# Substitutions in a nanobody against a DeoR family regulator

Our target is a DeoR family transcriptional regulator from Paenibacillaceae, possibly a single domain of it: MSRILISSVTSSPTPQAGQSSRSSGNFSTDTLPANTINFQWEITPFGGDDPNSISFIVAQDVSGGSDPTIFKGVVNGKYTDVYQNRSLYIANPNGATANFVVSVYAITR

Our binder starts as this nanobody: EVQLVESGGGLVQPGRSLTLSCAASGFTLDGTAMGWYRQAPGKQRELVAAIIHDETLDADSVKGRFTISRDNAKNSIYLQMNSLRPEDTALYYCARSDYRSTLGGTTYWGQGTQVTVSS

Folding the sequences together gives this model.
């Protein structure tokens, strides 16, 4: 198996001003390498936070209605199923005191 | 063997600019978290700027004045420092962090390059 970076985004340690849960801009998982079987999520803190103490939700930015939660309890190194979408974002981060980068990798067979 | 070699420091007047370079060897920068830190005498080392992939972060104290960049072909990162102030006087370090889901991170440091901002 190998892995290929799909996307990355910077998350604030708490929801952005004027937002109820959103802590990042949108990122895309719409285009994937062939034979992608899973995602792996990685956290790179820009402060002194321990990446293994941070968790977050991945949500989808939709028009109208409530944004659905796609993945809950995402932690550093977690594997998830594939979900392709152009407008995902980081929500409800926990355990961070400074900004951190979320990177999503496609796991390929 | 992982090595990080900083260069480009020196004595400059306030308001002037400097570019710091960090040449990396023993690993490929692409996909690696890299940063510039600084330490003034009697103070703790602090993050100045960081980069992974296309994401960057600047410390509030340097926001708008310093820019981190990466050149994968030269396996190097840079720090463009504009509008330098005496408070920017410090030893500047290039650092690599390798945060992984199951292994925790290891930070590799260069030897540092001195920046002195003084009349």
């Amino acid at each position: 198996m190998s892995r290929i970076l799909i996307s990355s985004v910077t998350s604030s340690p708490t929801p952005q001003a004027g937002q109820s849960s959103r802590s990042s801009g949108n990122f895309s998982t719409d285009t994937l390498p062939a034979n992608t079987i899973n995602f792996q999520w990685e956290i790179t803190p820009f402060g002194g936070d321990d990446p293994n103490s941070i968790s977050f939700i991945v949500a989808q930015d939709v028009s109208g209605g409530s944004d659905p939660t796609i993945f809950k309890g995402v932690v550093n190194g977690k594997y998830t199923d594939v979900y392709q979408n152009r407008s995902l974002y980081i929500a409800n981060p926990n355990g961070a005191t400074a900004n951190f980068v979320v990177s999503v990798y496609a796991i390929t067979r | 063997e992982v090595q990080l070699v900083e260069s480009g420091g020196g004595l400059v007047q306030p308001g002037r600019s400097l570019t710091l370079s960090c040449a990396a060897s023993g690993f490929t920068l692409d996909g690696t978290a890299m940063g510039w830190y600084r330490q003034a005498p009697g103070k703790q080392r602090e993050l100045v700027a960081a980069i992974i992939h296309d994401e960057t972060l600047d410390a509030d104290s340097v926001k708008g004045r310093f820019t981190i960049s990466r050149d994968n072909a030269k396996n190097s990162i840079y720090l463009q420092m504009n509008s330098l102030r005496p408070e920017d006087t410090a030893l500047y370090y290039c650092a690599r962090s390798d945060y992984r889901s199951t292994l925790g991170g290891t930070t590799y440091w260069g030897q540092g390059t001195q920046v002195t901002v003084s009349s």

The site we will look at combines target strands, carrying Leu5, Ser8 to Thr10, Thr44, Val101 and Tyr105, with a loop that includes Pro45, Phe46 and Gly47. Numbering runs sequentially along each chain, with no antibody scheme. All structures and binding effects here are computed, not measured. Each design is made from the best so far, which we call the parent sequence.

1. We begin in CDR1 with Gly31→Met, and the design ranks lower. Neither it nor the starting nanobody can be placed reliably on the target, so contacts offer no explanation. We keep glycine.

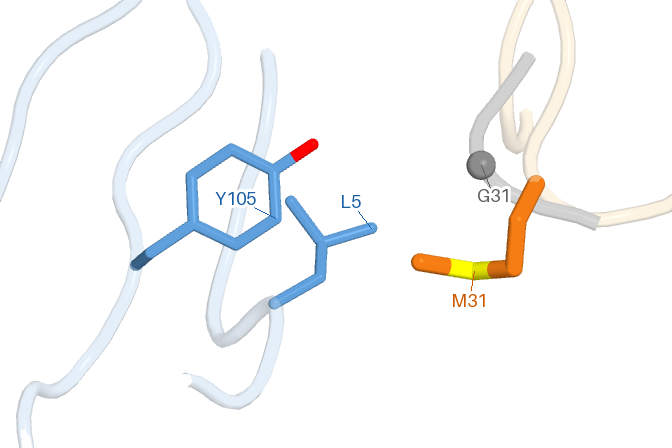
Gly31→Met near target Leu5 and Tyr105, with the old side chain gray, the new one orange and target residues blue. In every panel, a dashed line is a polar contact in that particular model; some don't hold up in repeat predictions, and the text doesn't count them.

2. With His53→Ser in CDR2, predicted binding is essentially unchanged. The nanobody's position remains uncertain with either side chain, and histidine stays.

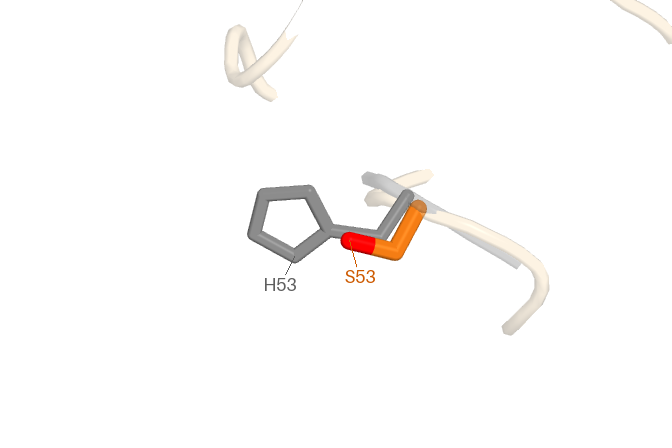
His53→Ser, with the old binder laid onto the new pose and no target residue close enough to draw.

3. Ser97→Arg, in CDR3, ranks far higher. The nanobody now takes up a defined position, with Arg97 hydrogen bonding to the backbone of target Pro45, Phe46 and Gly47. Arginine's long reach and hydrogen bond donors suit a loop's exposed carbonyls, which plausibly anchors the complex. This becomes the parent sequence.

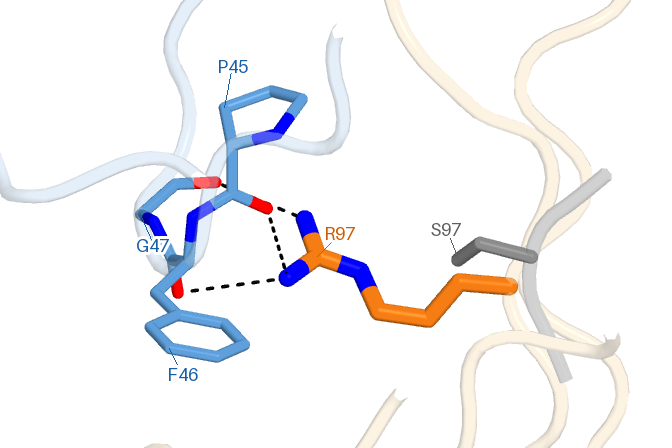
Ser97→Arg with target Pro45, Phe46 and Gly47.

4. Ile52→Leu in CDR2 leaves predicted binding about the same. Both hydrophobic isomers rest against target Thr44 and Val101. Elsewhere, binder His53 meets target Ser8 and binder Tyr99 bonds to the Gly47 backbone, while Arg97 releases Pro45. We retain isoleucine.

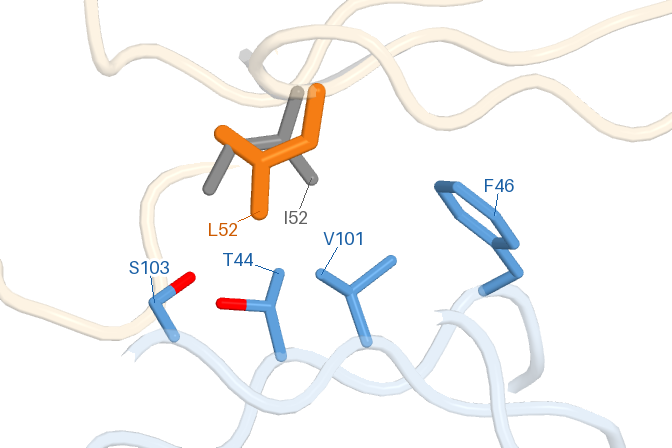
Ile52→Leu with target Thr44, Phe46, Val101 and Ser103.

5. Together, Arg97→Asn and Gly104→Asn in CDR3 are expected to hurt binding. The bonds from position 97 to the target loop disappear, probably because asparagine is too short. Position 104 has no lasting contact either way, though we cannot exclude a cost there. Neither substitution is kept.

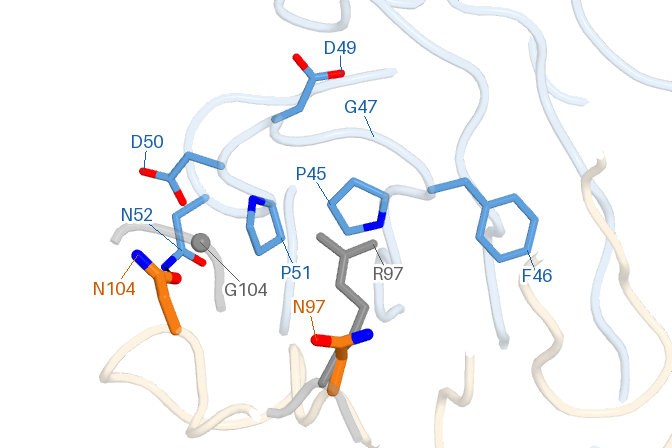
Arg97→Asn and Gly104→Asn with target Pro45 to Gly47 and Asp49 to Asn52.

6. Ile51→Tyr in CDR2, paired with Leu103→Trp in CDR3, ranks far lower. Binder Ile51 only grazes target Phe46, and Leu103 has no stable target partner, yet the new design cannot be positioned reliably. Added bulk may disturb the binder's loops, but we cannot say which substitution is responsible. Both are dropped.

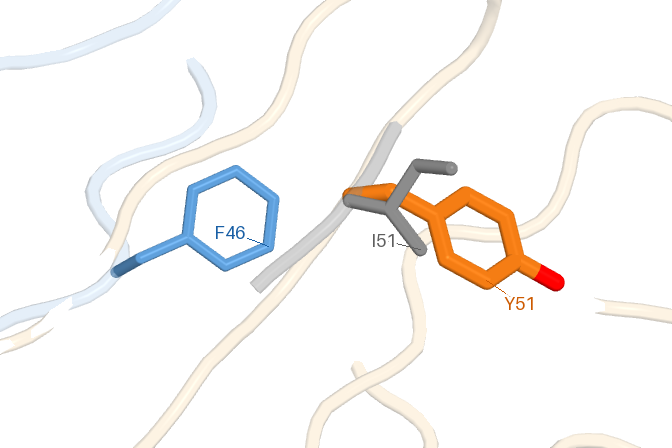
Ile51→Tyr with target Phe46.

7. Next come Glu55→Thr in CDR2 and Leu103→Asn in CDR3, and predicted binding is greatly improved. Glu55 lies against target Ser8, Val9 and Val101 and hydrogen bonds to Thr10. Threonine touches the same residues but bonds to the side chain and backbone of Ser8.

Binder Ala33 and framework Tyr37 now meet target Phe46, with Tyr37 also bonding to its backbone, while the bonds from His53 to target Ser103 and from Arg97 to Pro45 are lost. Compact threonine may let the nanobody sit closer. Binder position 103 still makes no persistent contact, but this design cannot separate the two effects. Both substitutions join Arg97 in the parent sequence.

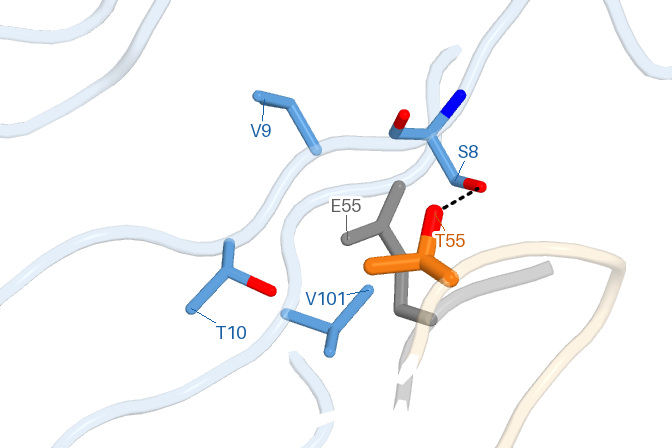
Glu55→Thr with target Ser8, Val9, Thr10 and Val101.

8. Thr56→His in CDR2 is predicted to impair binding. The hydrogen bond to target Thr10 survives, as it comes from the binder's backbone. However, Tyr37 no longer rests against target Phe46, suggesting that the larger residue shifts the fit. Threonine stays.

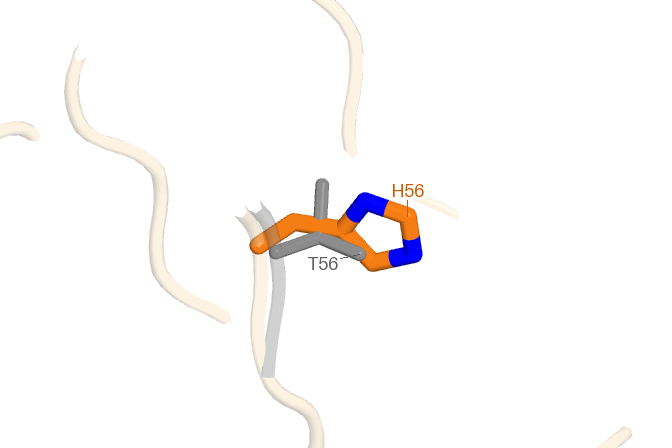
Thr56→His, with no target residue close enough to draw.

9. Combining Thr56→Tyr with Arg97→Tyr sharply reduces predicted binding. Position 56 trades its bond to target Thr10 for a glancing touch. In the parent sequence, Arg97 leans on target Phe46 and bonds to the Gly47 backbone, and tyrosine does neither. Either loss could matter, and we keep neither substitution.

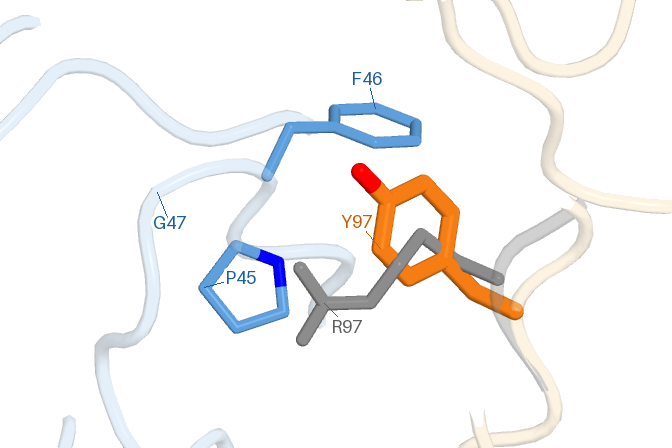
Arg97→Tyr with target Pro45, Phe46 and Gly47.

10. The design with Thr55→Leu ranks far lower. Leucine still touches target Ser8, Val9 and Val101, but has no hydroxyl to bond with Ser8. Binder Ala33 and Tyr37 also let go of target Phe46, and a restored bond from His53 to target Ser103 does not compensate. The parent sequence stands.

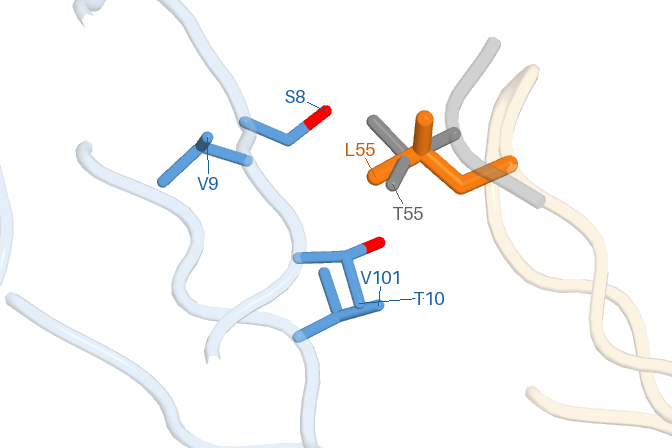
Thr55→Leu with target Ser8, Val9, Thr10 and Val101.

11. With Tyr99→Asn in CDR3, predicted binding is reduced. Tyrosine simply lies against target Thr44, whereas the new residue hydrogen bonds to target Thr44, Asn76 and the Ile43 backbone, and touches Pro51. Meanwhile, Arg97 moves its bonding from the backbone of Gly47 to that of Pro45 and Asp49. Polar groups must shed water to pair up, so the new bonds may not repay the lost packing and this rearrangement. We keep tyrosine.

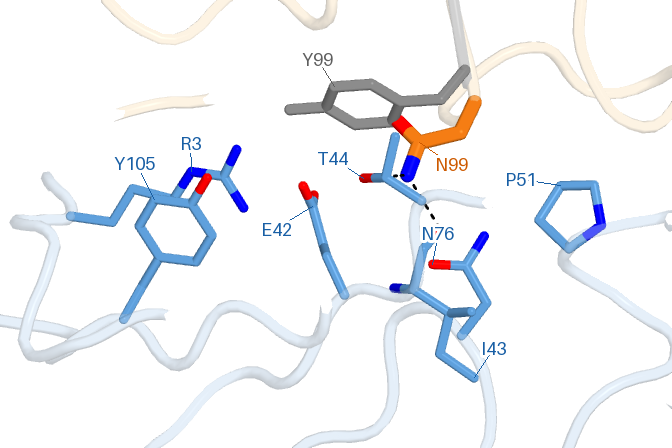
Tyr99→Asn with target residues including Ile43, Thr44, Pro51 and Asn76.

12. Thr55→Asn is expected to hurt binding considerably. Asparagine hydrogen bonds to target Ser8 and Thr10, but misses the Ser8 backbone and keeps close packing only with Val101. Again Ala33 and Tyr37 lose target Phe46 as His53 regains Ser103. Polarity alone seems insufficient, and threonine remains.

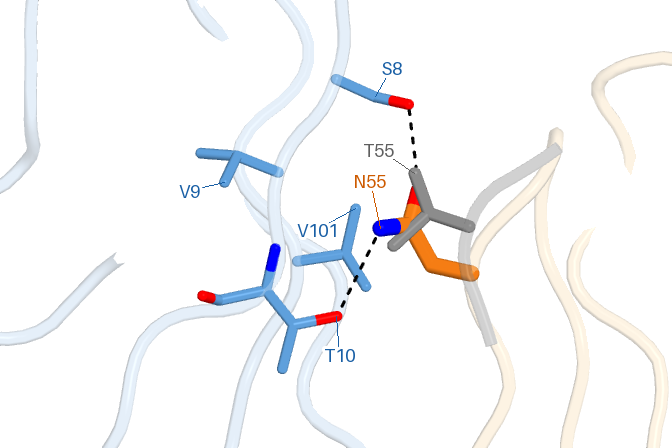
Thr55→Asn with target Ser8, Val9, Thr10 and Val101.

13. Ala50→Tyr and His53→Leu, both in CDR2, rank far lower together. In the parent sequence, Ala50 sits against target Phe46, while His53 touches target Leu5 and Tyr105 and hydrogen bonds to the latter. The new design has no dependable placement. Tyrosine may crowd Phe46, and leucine cannot supply histidine's bond, but their shares are unknown. Both are discarded.

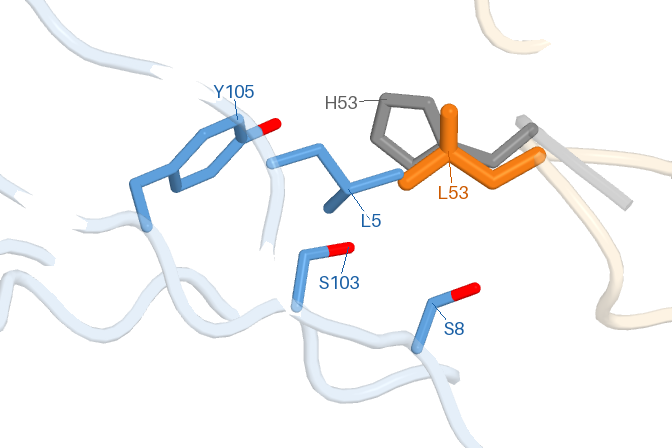
His53→Leu, with the variant laid onto the earlier design's pose beside target Leu5, Ser8, Ser103 and Tyr105.

14. Thr55→Gln is predicted to impair binding severely. Local contacts hardly explain it: glutamine keeps a bond to the target Ser8 backbone, bonds to Thr10 and retains most of the packing. Binder Asp54 and Arg97 even gain bonds, to target Ser8 and Pro45 respectively. Yet Ala33 and Tyr37 again lose Phe46, so the longer side chain may hold that face of the nanobody away. We stay with threonine.

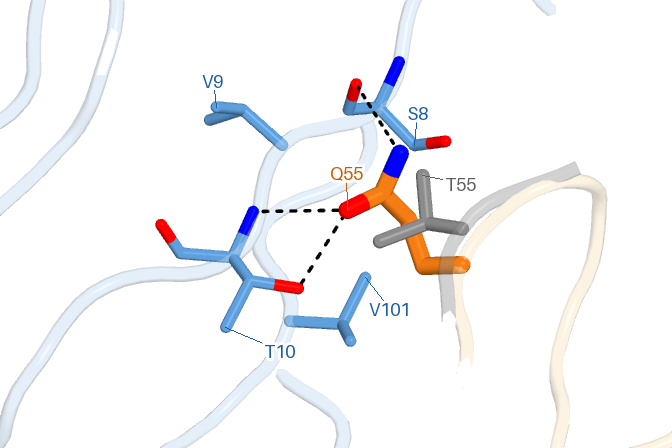
Thr55→Gln with target Ser8, Val9, Thr10 and Val101.

15. In CDR3, Arg97→Tyr with Arg100→His ranks far lower. Tyr97 merely brushes target Pro45, giving up arginine's hold on Phe46 and Gly47, and Tyr37 loses its packing against Phe46. Position 100 has no sustained contact before or after, making position 97 the likelier cause, though it is not isolated. Neither substitution goes forward.

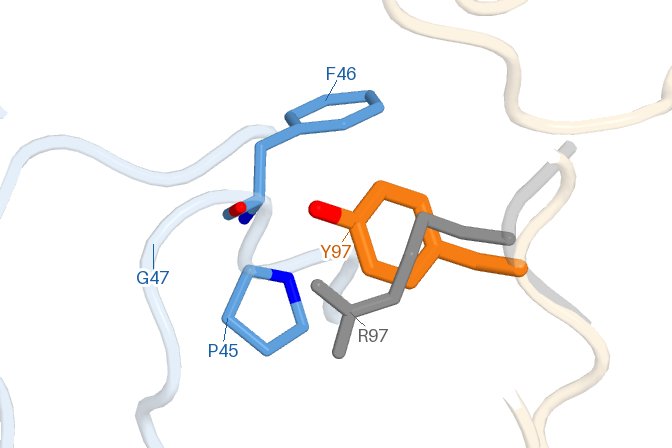
Arg97→Tyr beside target Pro45, Phe46 and Gly47.

16. Ile52→Leu with Tyr99→Arg leaves predicted binding roughly unchanged. Arg99 preserves packing against target Thr44, hydrogen bonds to it and forms a salt bridge with Glu42, but approaches the target's positive Arg3. Leu52 keeps target Thr44 and Val101 while losing Phe46, and His53 loses its packing against Tyr105. Gains and losses may cancel, and the parent sequence is retained.

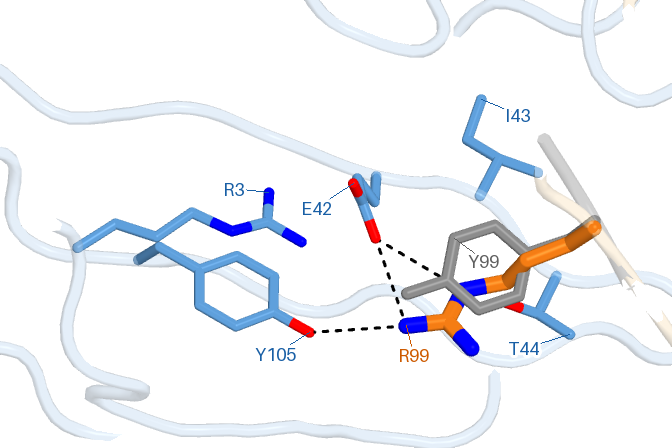
Tyr99→Arg with target residues including Arg3, Glu42 and Thr44.

The best overall is design 7, carrying Glu55→Thr, Ser97→Arg and Leu103→Asn. It ranks far higher than the start, and its interface is predicted with confidence.

Here is its sequence: EVQLVESGGGLVQPGRSLTLSCAASGFTLDGTAMGWYRQAPGKQRELVAAIIHDTTLDADSVKGRFTISRDNAKNSIYLQMNSLRPEDTALYYCARRDYRSTNGGTTYWGQGTQVTVSS

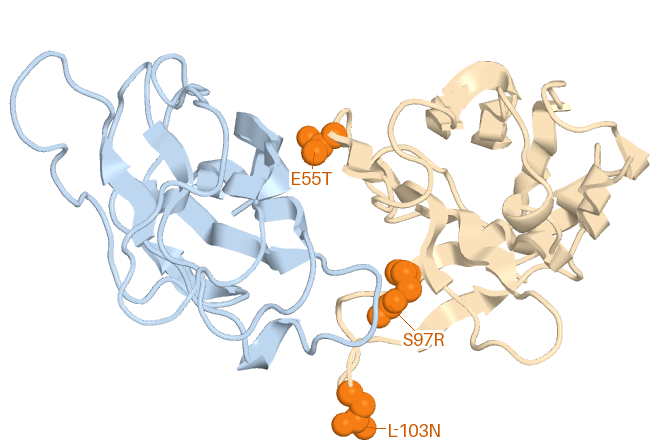
The whole final complex, with the target pale blue, the binder pale orange and side chains that differ from the start as orange spheres.

So what does this target want? The predictions favor a binder that surrounds target Phe46, here using Ala33, Tyr37, Leu47, Ala50, Ile52, Leu57 and Arg97. At binder position 97, they favor arginine, a long donor that reaches the loop backbone. At 55, they favor small, branched threonine, which bonds to target Ser8 and is the only residue tried that keeps Ala33 and Tyr37 against Phe46. Binder His53 and the Thr56 backbone add bonds along the target strands. Position 52 tolerates isoleucine or leucine, and 99 seems to prefer a side chain large enough to lie against target Thr44.

The predictions argue against leucine or an amide at 55, histidine at 56 and asparagine at 99. From paired substitutions only, they also discourage replacing Arg97 or putting large rings at 50 and 51. Extra hydrogen bonds are not expected to help when they come at the cost of the fit around Phe46.